# Nanobody replacements at the interface with archaeal CspA

The target is the cold-shock DNA-binding domain-containing protein CspA from Archaea.

Target sequence: MPQGTVKWFNRVKGFGFIEKEDGNDVFVHKSDVSGTIDEGDEVEYELGESPDGRACATNVSKVE

Starting nanobody (VHH) sequence, numbered sequentially along the chain: QVQLVESGGGVVQPGRSLRLSCAASGFTSRIVLMGWYRQAPGKQRELVASIFIATGITNYADSVKGRFTISRDNSKNTMYLQMNSLKPEDTAVYYCATDDYYEGKVTEYWGQGTQVTVSS

Co-folded model of the target and the binder:
């Protein structure tokens, strides 16, 4: 599974961004996160595609 | 220059419908979240409905669930709020707002607001 670093996450609004290994950011919604994540956490994830064709992260969880 | 322009407000009788539009222009970065907020006289501004652009996930205030529908035009940065079964308690200034993501920062942009008045 790809790994990245949480760049920013707002728990109130329920979204954030993960920096991928290639340096690009991918959107994540809180409903796709197992547990909690915060800025600086290392995570594993899968790339998905939204209905409008934009990339998003799914099955996101913190790497222990 | 970033601009948000609301339209579609007006005065209507209870039980009627209105459709609000919000046109977003001048963005050089990524809009992440678009939403409608409202503020009645003497009250705090509250979220009415929002939509995440990448996922299409929507959120609604409990007071409007089943009556209001947020949607967007897939080809444009334009969103709509369909307001059905309007009640006097829905009277407020309705604001369009966006959260825009650029280089690790989220910036909020707000429109000027459009008045919706529900009265007999």
């Amino acid at each position: 599974m790809p790994q990245g670093t949480v760049k920013w996450f707002n728990r109130v609004k329920g979204f954030g961004f993960i920096e991928k290994e290639d340096g690009n950011d991918v959107f994540v919604h809180k409903s796709d996160v197992s547990g909690t994540i915060d800025e600086g956490d290392e995570v594993e994830y899968e790339l998905g595609e939204s209905p409008d064709g934009r990339a998003c992260a799914t099955n996101v969880s913190k790497v222990e | 220059q970033v601009q948000l322009v609301e339209s579609g407000g007006g005065v209507v009788q209870p039980g009627r419908s209105l459709r609000l539009s919000c046109a977003a222009s001048g963005f050089t970065s990524r809009i992440v979240l678009m939403g409608w907020y409202r503020q009645a006289p003497g009250k705090q501004r509250e979220l009415v409905a929002s939509i995440f652009i990448a996922t299409g996930i929507t959120n609604y205030a409990d007071s409007v669930k089943g009556r209001f529908t947020i949607s967007r035009d897939n080809s444009k940065n334009t969103m709509y709020l369909q307001m059905n079964s309007l009640k006097p308690e829905d009277t407020a200034v309705y604001y369009c707002a966006t959260d825009d993501y650029y280089e690790g920062k989220v910036t909020e942009y707000w429109g000027q607001g459009t008045q919706v008045t529900v009265s007999s």

All structures and outcomes here are computational predictions that have not been tested experimentally.

1. The binder replacements A54->H in CDR2 and G104->A in CDR3 are together predicted to be beneficial. The starting nanobody has no reliable placement on the target, whereas this design does. H54 rests against target F27 and R54 and makes a backbone hydrogen bond to target S50, while A104 touches target K7. Both add side-chain surface that may help seat the loops, but their contributions cannot be separated. This design becomes the baseline.

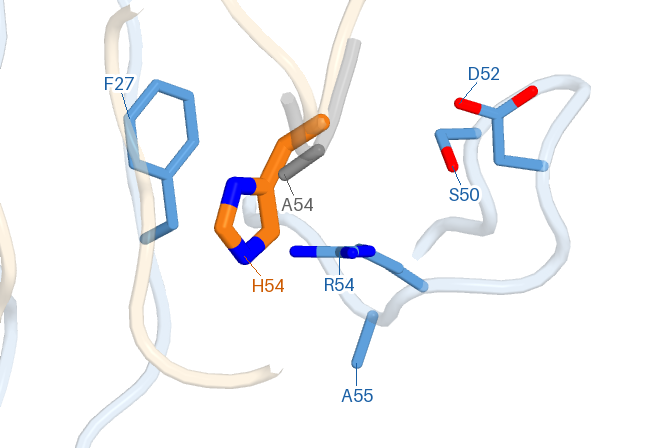
Binder A54->H beside target F27, S50 and R54, with the old side chain gray, the new one orange and target residues blue. These views use one predicted model apiece and draw its polar contacts as dashes; the description keeps to bonds found in a majority of the models.

2. With F52->N and I57->T in the binder's CDR2, predicted affinity decreases. In the baseline, F52 lies against target F15, F27 and H29, and I57 also meets target H29. The variant has no dependable pose, plausibly because smaller, polar side chains cover this cluster of rings poorly. The baseline is retained.

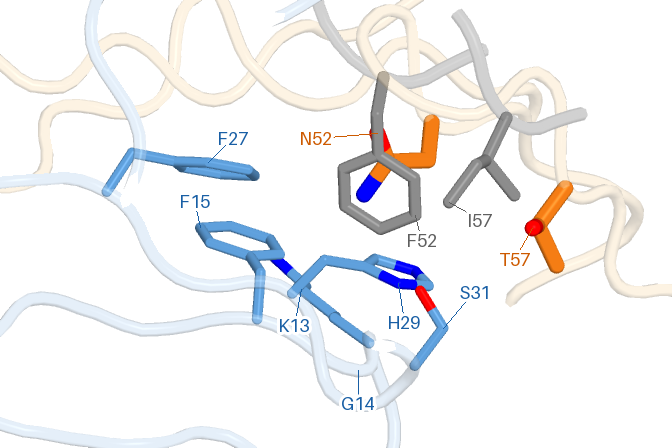
Binder F52->N and I57->T near target F15, F27 and H29.

3. A binder carrying I53->V in CDR2 and Y101->L in CDR3 is predicted to bind worse. Beforehand, I53 contacts target R54, and Y101 sits against target W8, F17 and D25, hydrogen bonding to the aspartate. Leucine offers neither a ring nor a hydroxyl, and valine has a shorter reach than isoleucine. Either loss could explain why the pose becomes uncertain, and neither replacement is kept.

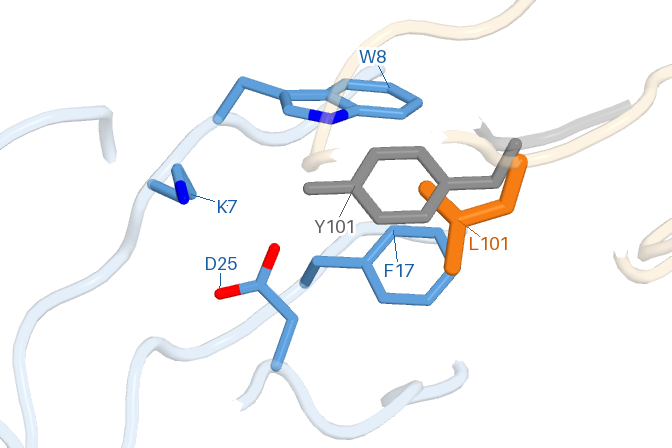
Binder Y101->L, laid onto the earlier design's pose, with target W8, F17 and D25.

4. The binder pair V32->I in CDR1 and I57->Y in CDR2 is expected to reduce affinity. V32 nestles among target F15, F17 and F27, and I57 leans on target H29. Both replacements add bulk, which may fit these rings badly in the particular shapes offered. No clear binding mode remains to show which is responsible, and the baseline stands.

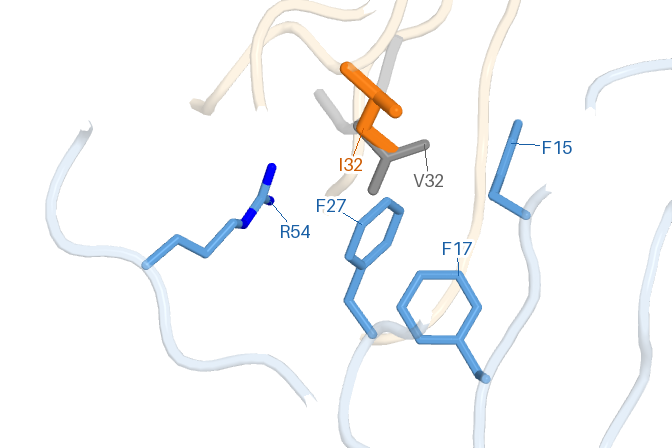
Binder V32->I among target F15, F17 and F27.

5. Combining S29->T in CDR1 with Y101->F in CDR3 is predicted to be harmful. Binder S29 only grazes target R54, while the Y101 side chain lies against target W8, F17 and D25. Phenylalanine preserves the ring but lacks the hydroxyl that can bond to target D25. That may be why the binder is no longer placed reliably, although an effect of threonine is not excluded. Both replacements are dropped.

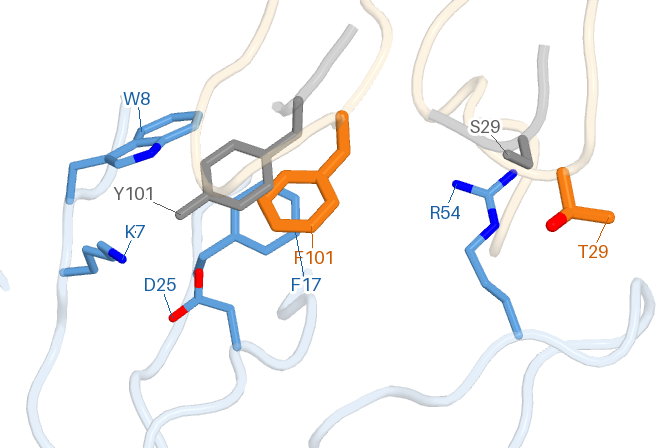
Binder Y101->F and S29->T with target W8, F17, D25 and R54.

6. The binder replacements S29->Q in CDR1 and E108->Q in CDR3 are predicted to be neutral. Q29 turns a marginal contact with target R54 into a backbone hydrogen bond, and a close approach of like charges between binder R72 and target R54 disappears. Meanwhile, Q108 gives up the glutamate's salt bridge with target K13 and scarcely reaches it. The gains and the loss may cancel, and the baseline is unchanged.

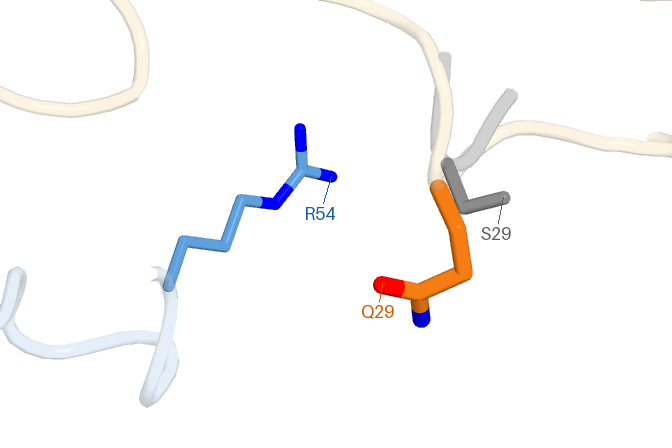
Binder S29->Q next to target R54.

7. Predicted affinity decreases when the binder takes H54->A and Y101->K. Alanine removes the ring that lies on target F27 and R54. Lysine could in principle pair with target D25, but it lacks the flat face that tyrosine presents to target W8 and F17. Reduced packing in both loops may account for the unresolved pose, and the design is set aside.

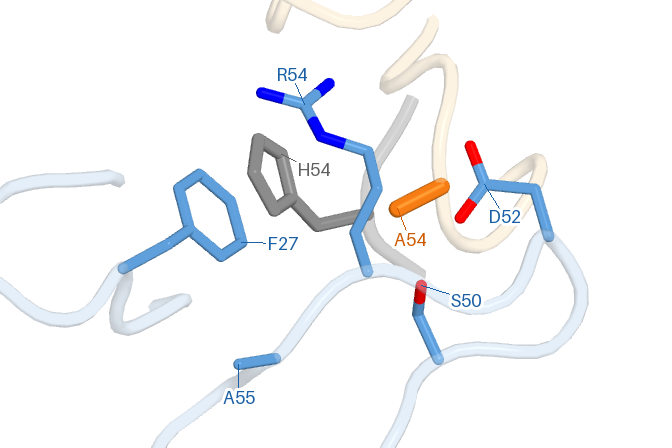
Binder H54->A beside target F27, S50 and R54.

8. Together, T55->A in CDR2 and V106->E in CDR3 are predicted to be deleterious. Binder T55 makes only light contact with target F27, H29, S50 and P51, whereas V106 presses on target W8. Putting a carboxylate against tryptophan in place of a nonpolar group seems the likelier reason that no firm pose emerges, though the effect is not isolated. Neither is carried forward.

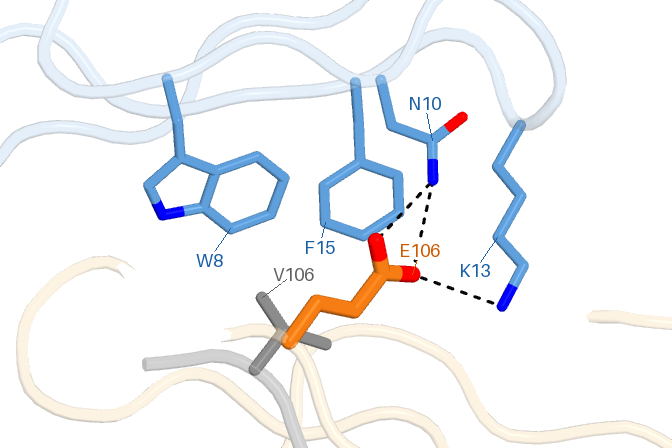
Binder V106->E near target W8, K13 and F15.

9. The adjacent CDR2 replacements H54->P and T55->N are expected to enhance affinity. Binder P54 keeps the contact with target F27 and trades the histidine's contacts with target R54 and S50 for a hydrogen bond between its main chain and that of target D52. N55 settles against target P51, which threonine only brushes. Elsewhere, binder L33 and D99 gain packing on target F15, and framework L47 reaches target V12. Binder V32 and I53 lose packing on target F17 and R54, respectively, and binder R72 loses a salt bridge with target D52. Proline may hold the loop in a suitable shape, but the improvement belongs to the pair, and both enter the baseline.

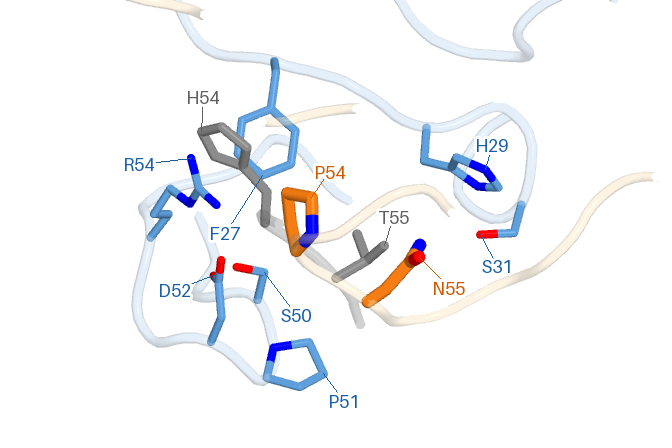
Binder H54->P and T55->N with target F27, P51, D52 and R54.

10. In the binder's CDR3, Y101->I with A104->K is predicted to be harmless. In the current baseline, Y101 packs only against target F17, and isoleucine preserves that contact, which suggests that the tyrosine is dispensable in this pose. K104 exchanges faint contacts with target K7 and D25 for a hydrogen bond to target N24. With no net gain, the pair is not adopted.

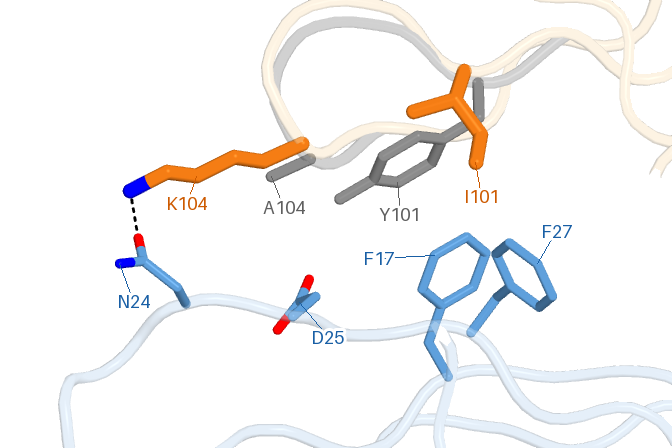
Binder Y101->I and A104->K near target F17, N24 and D25.

11. On its own, binder I53->V leaves predicted affinity about the same. Either side chain merely skims target D52 and R54, and the loss of packing between binder V106 and target F17 has no evident cost. This points toward Y101->L as the harmful replacement in design 3, although that design has a different baseline. I53 stays.

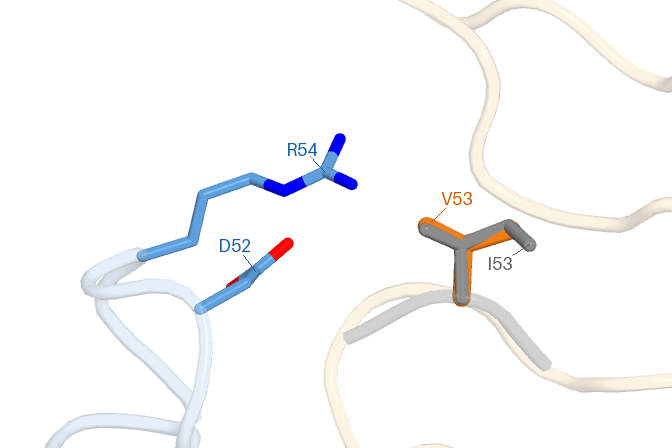
Binder I53->V beside target D52 and R54.

12. With the single CDR1 replacement V32->L, predicted affinity increases greatly. In this baseline, valine packs only against target F15, whereas leucine spans target F15, F17 and F27. Binder P54 also gains contact with target R54. Leucine is longer and branches farther from the backbone, which probably lets it fill the space among the three rings in a way that valine, and the isoleucine of design 4, cannot. L32 joins the baseline.

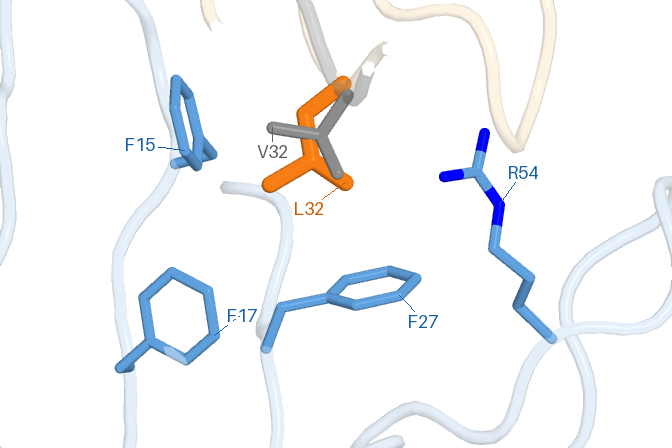
Binder V32->L among target F15, F17 and F27.

13. The design with binder I53->Q and V106->W is predicted to bind worse. Q53 remains as peripheral to target D52 and R54 as isoleucine is. V106 contacts both target W8 and F17, but tryptophan retains only the first, and a new hydrogen bond from binder Y101 to target D25 does not compensate. A compact nonpolar group may fit this site better than a large ring. The baseline keeps I53 and V106.

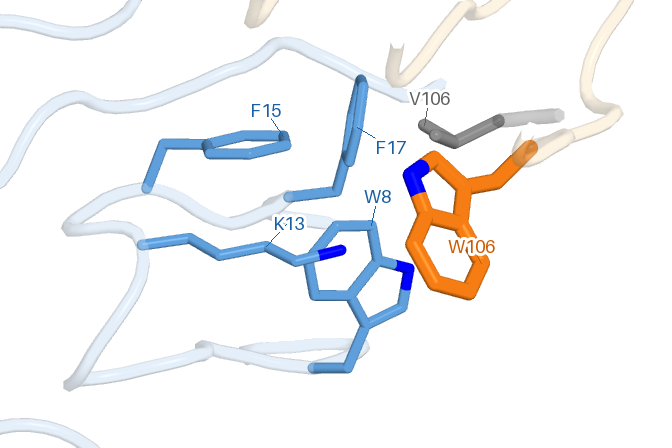
Binder V106->W near target W8, F15 and F17.

14. Introducing L32->D and A104->V into the binder is predicted to be strongly deleterious. Aspartate puts a charge where leucine covers target F15, F17 and F27, and burying it there would be costly. Valine may also crowd the spot where A104 meets target F17 and D25. The model finds no convincing pose, and both replacements are discarded.

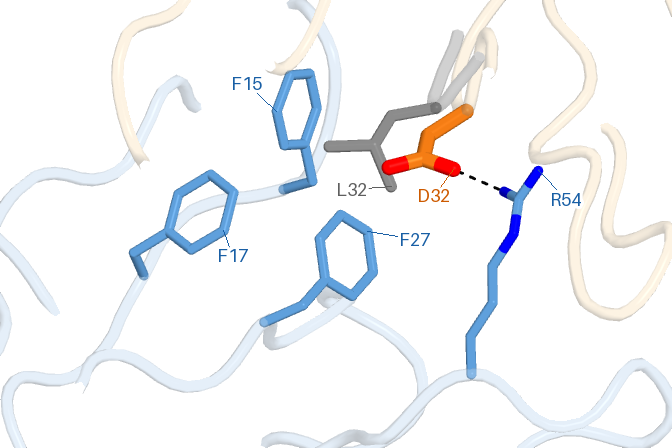
Binder L32->D with target F15, F17 and F27.

15. The CDR3 replacements Y101->A and E103->G are predicted to be helpful. Binder A101 retains only a trace of the tyrosine's packing on target F17. G103 lightly touches the same ring, whereas the glutamate has no consistent partner. The gains appear at binder A104, which now lies against target K7 and forms a backbone hydrogen bond to target W8. Less bulk and a more flexible backbone may let the loop settle closer. Both replacements pass into the baseline.

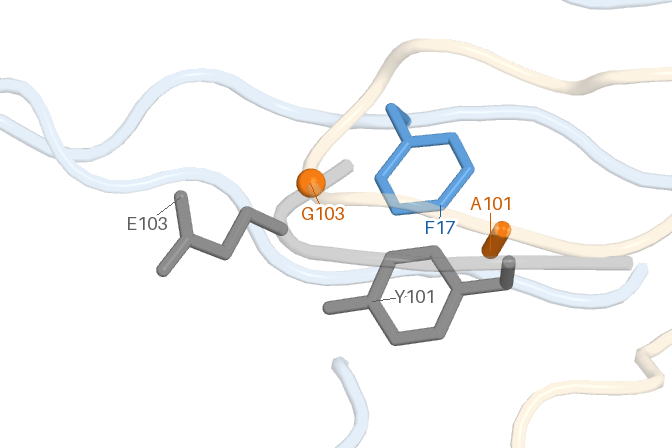
Binder Y101->A and E103->G beside target F17.

16. Predicted affinity decreases sharply with P54->H in CDR2 and D99->L in CDR3. Binder P54 contacts target F27 and R54 and bonds to the main chain of target D52. D99 lies against target K13 and F15 and forms a salt bridge with the lysine, which leucine cannot do. The variant has no well-defined pose. Because H54 is compatible with a pose in design 1, the lost charge is a plausible cause, but losing proline may also contribute. The baseline holds.

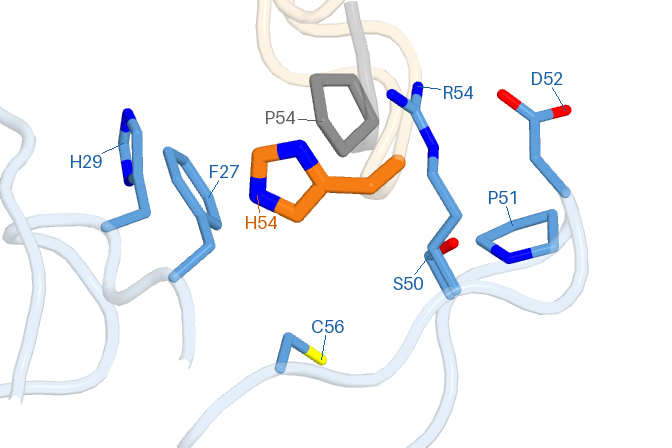
Binder P54->H near target F27, D52 and R54.

17. Binder G103->A alone is predicted to be neutral. Alanine keeps the slight contact with target F17 and adds another with target D25. Its neighbor A104 gains a backbone hydrogen bond to target D25 but loses packing on target K7. Glycine therefore appears not to be essential here, though it remains in the baseline.

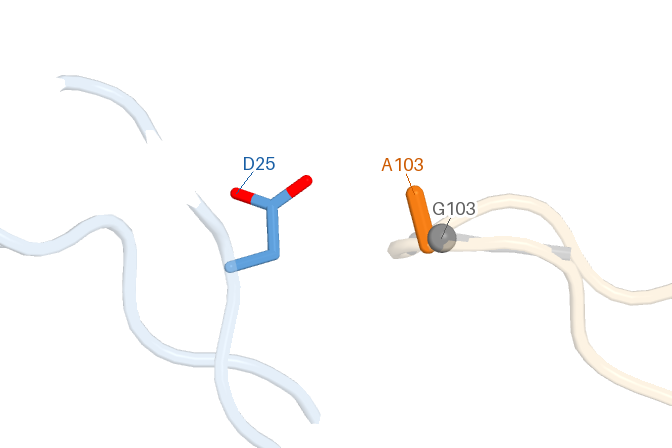
Binder G103->A next to target D25.

18. The binder pair P54->A and A104->G is expected to reduce affinity substantially. A54 preserves the contact with target F27 and the main-chain bond to target D52, but no longer packs against target R54. G104 only brushes target K7, W8, F17 and D25, without the alanine's packing or hydrogen bond. Binder L32 also loses its hold on target F17. Both replacements remove carbon atoms and free the backbone, which probably loosens the fit. Neither is kept.

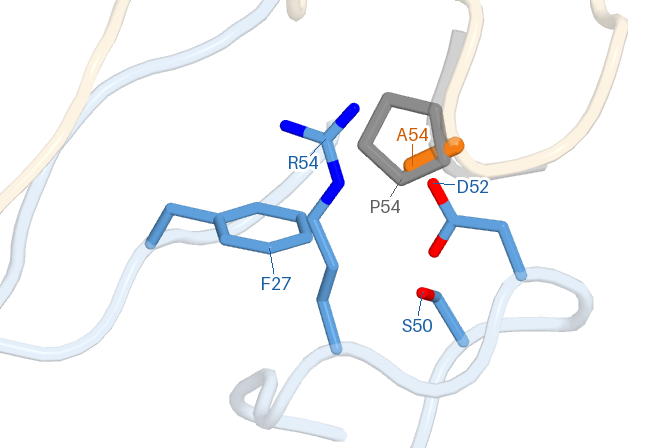
Binder P54->A with target F27, D52 and R54.

19. A binder with L32->I and P54->A is predicted to bind far worse. I32 contacts target F15 but misses target F17 and F27, consistent with a site that is sensitive to where the side chain branches. A54 loses the proline's packing and main-chain bond, leaving glancing contacts with target S50, P51 and D52. Binder N55 loses its hydrogen bond to target H29, and new packing of binder V106 on target F15 does not offset these changes. The two replacements' effects cannot be separated, and the baseline is retained.

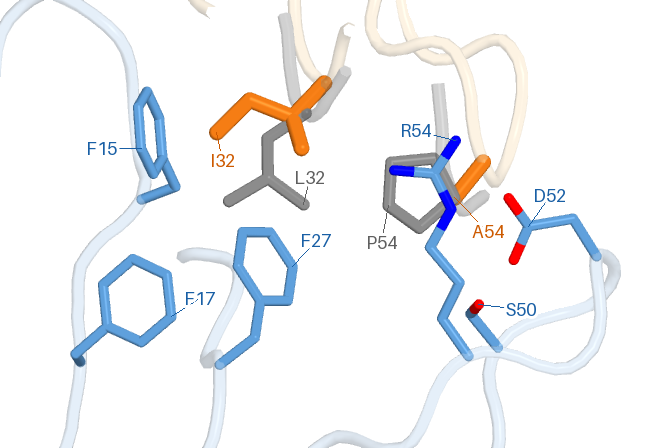
Binder L32->I and P54->A with target F15, F17, F27 and D52.

Design 15 is the best overall, with a confidently modelled interface, and is predicted to bind far better than the starting nanobody. Relative to the start, it carries V32->L, A54->P, T55->N, Y101->A, E103->G and G104->A.

Final nanobody sequence: QVQLVESGGGVVQPGRSLRLSCAASGFTSRILLMGWYRQAPGKQRELVASIFIPNGITNYADSVKGRFTISRDNSKNTMYLQMNSLKPEDTAVYYCATDDAYGAKVTEYWGQGTQVTVSS

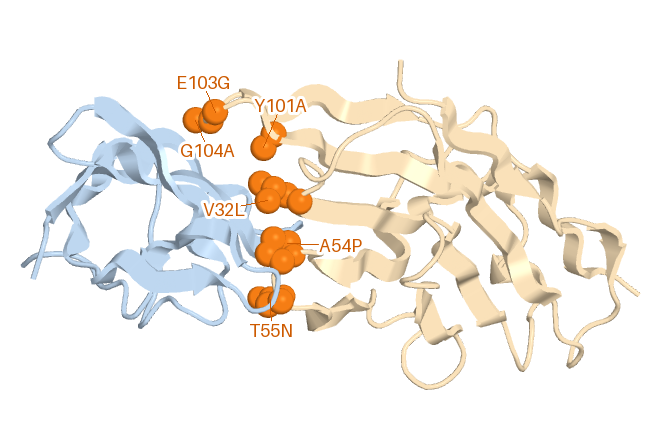
The whole final complex, with the target pale blue, the binder pale orange and side chains that differ from the start as orange spheres.

The predictions favor a binder that covers the target's aromatic patch of F15, F17 and F27 with well-fitted nonpolar side chains. Leucine at binder position 32 has the clearest support, since it gives a large predicted gain by itself. Binder L33, F52 and I57 extend that cover toward target K13 and H29. In CDR2, the favored pair is P54 with N55: proline rests on target F27 and R54 and bonds to the backbone of target D52, while asparagine engages target H29 and P51.

In CDR3, the predictions favor small residues at 101 and 103 in the final pose, alanine at 104 against target K7, F17 and D25, and a compact valine at 106 on target W8. Acidic binder residues at 99 and 108 pair with target K13, although E108 appears replaceable. The choices to avoid, judged mostly from paired replacements, are isoleucine or aspartate at binder position 32, small polar residues at 52 and 57, alanine at 54, leucine at 99, glycine at 104, and a charged or bulky residue at 106.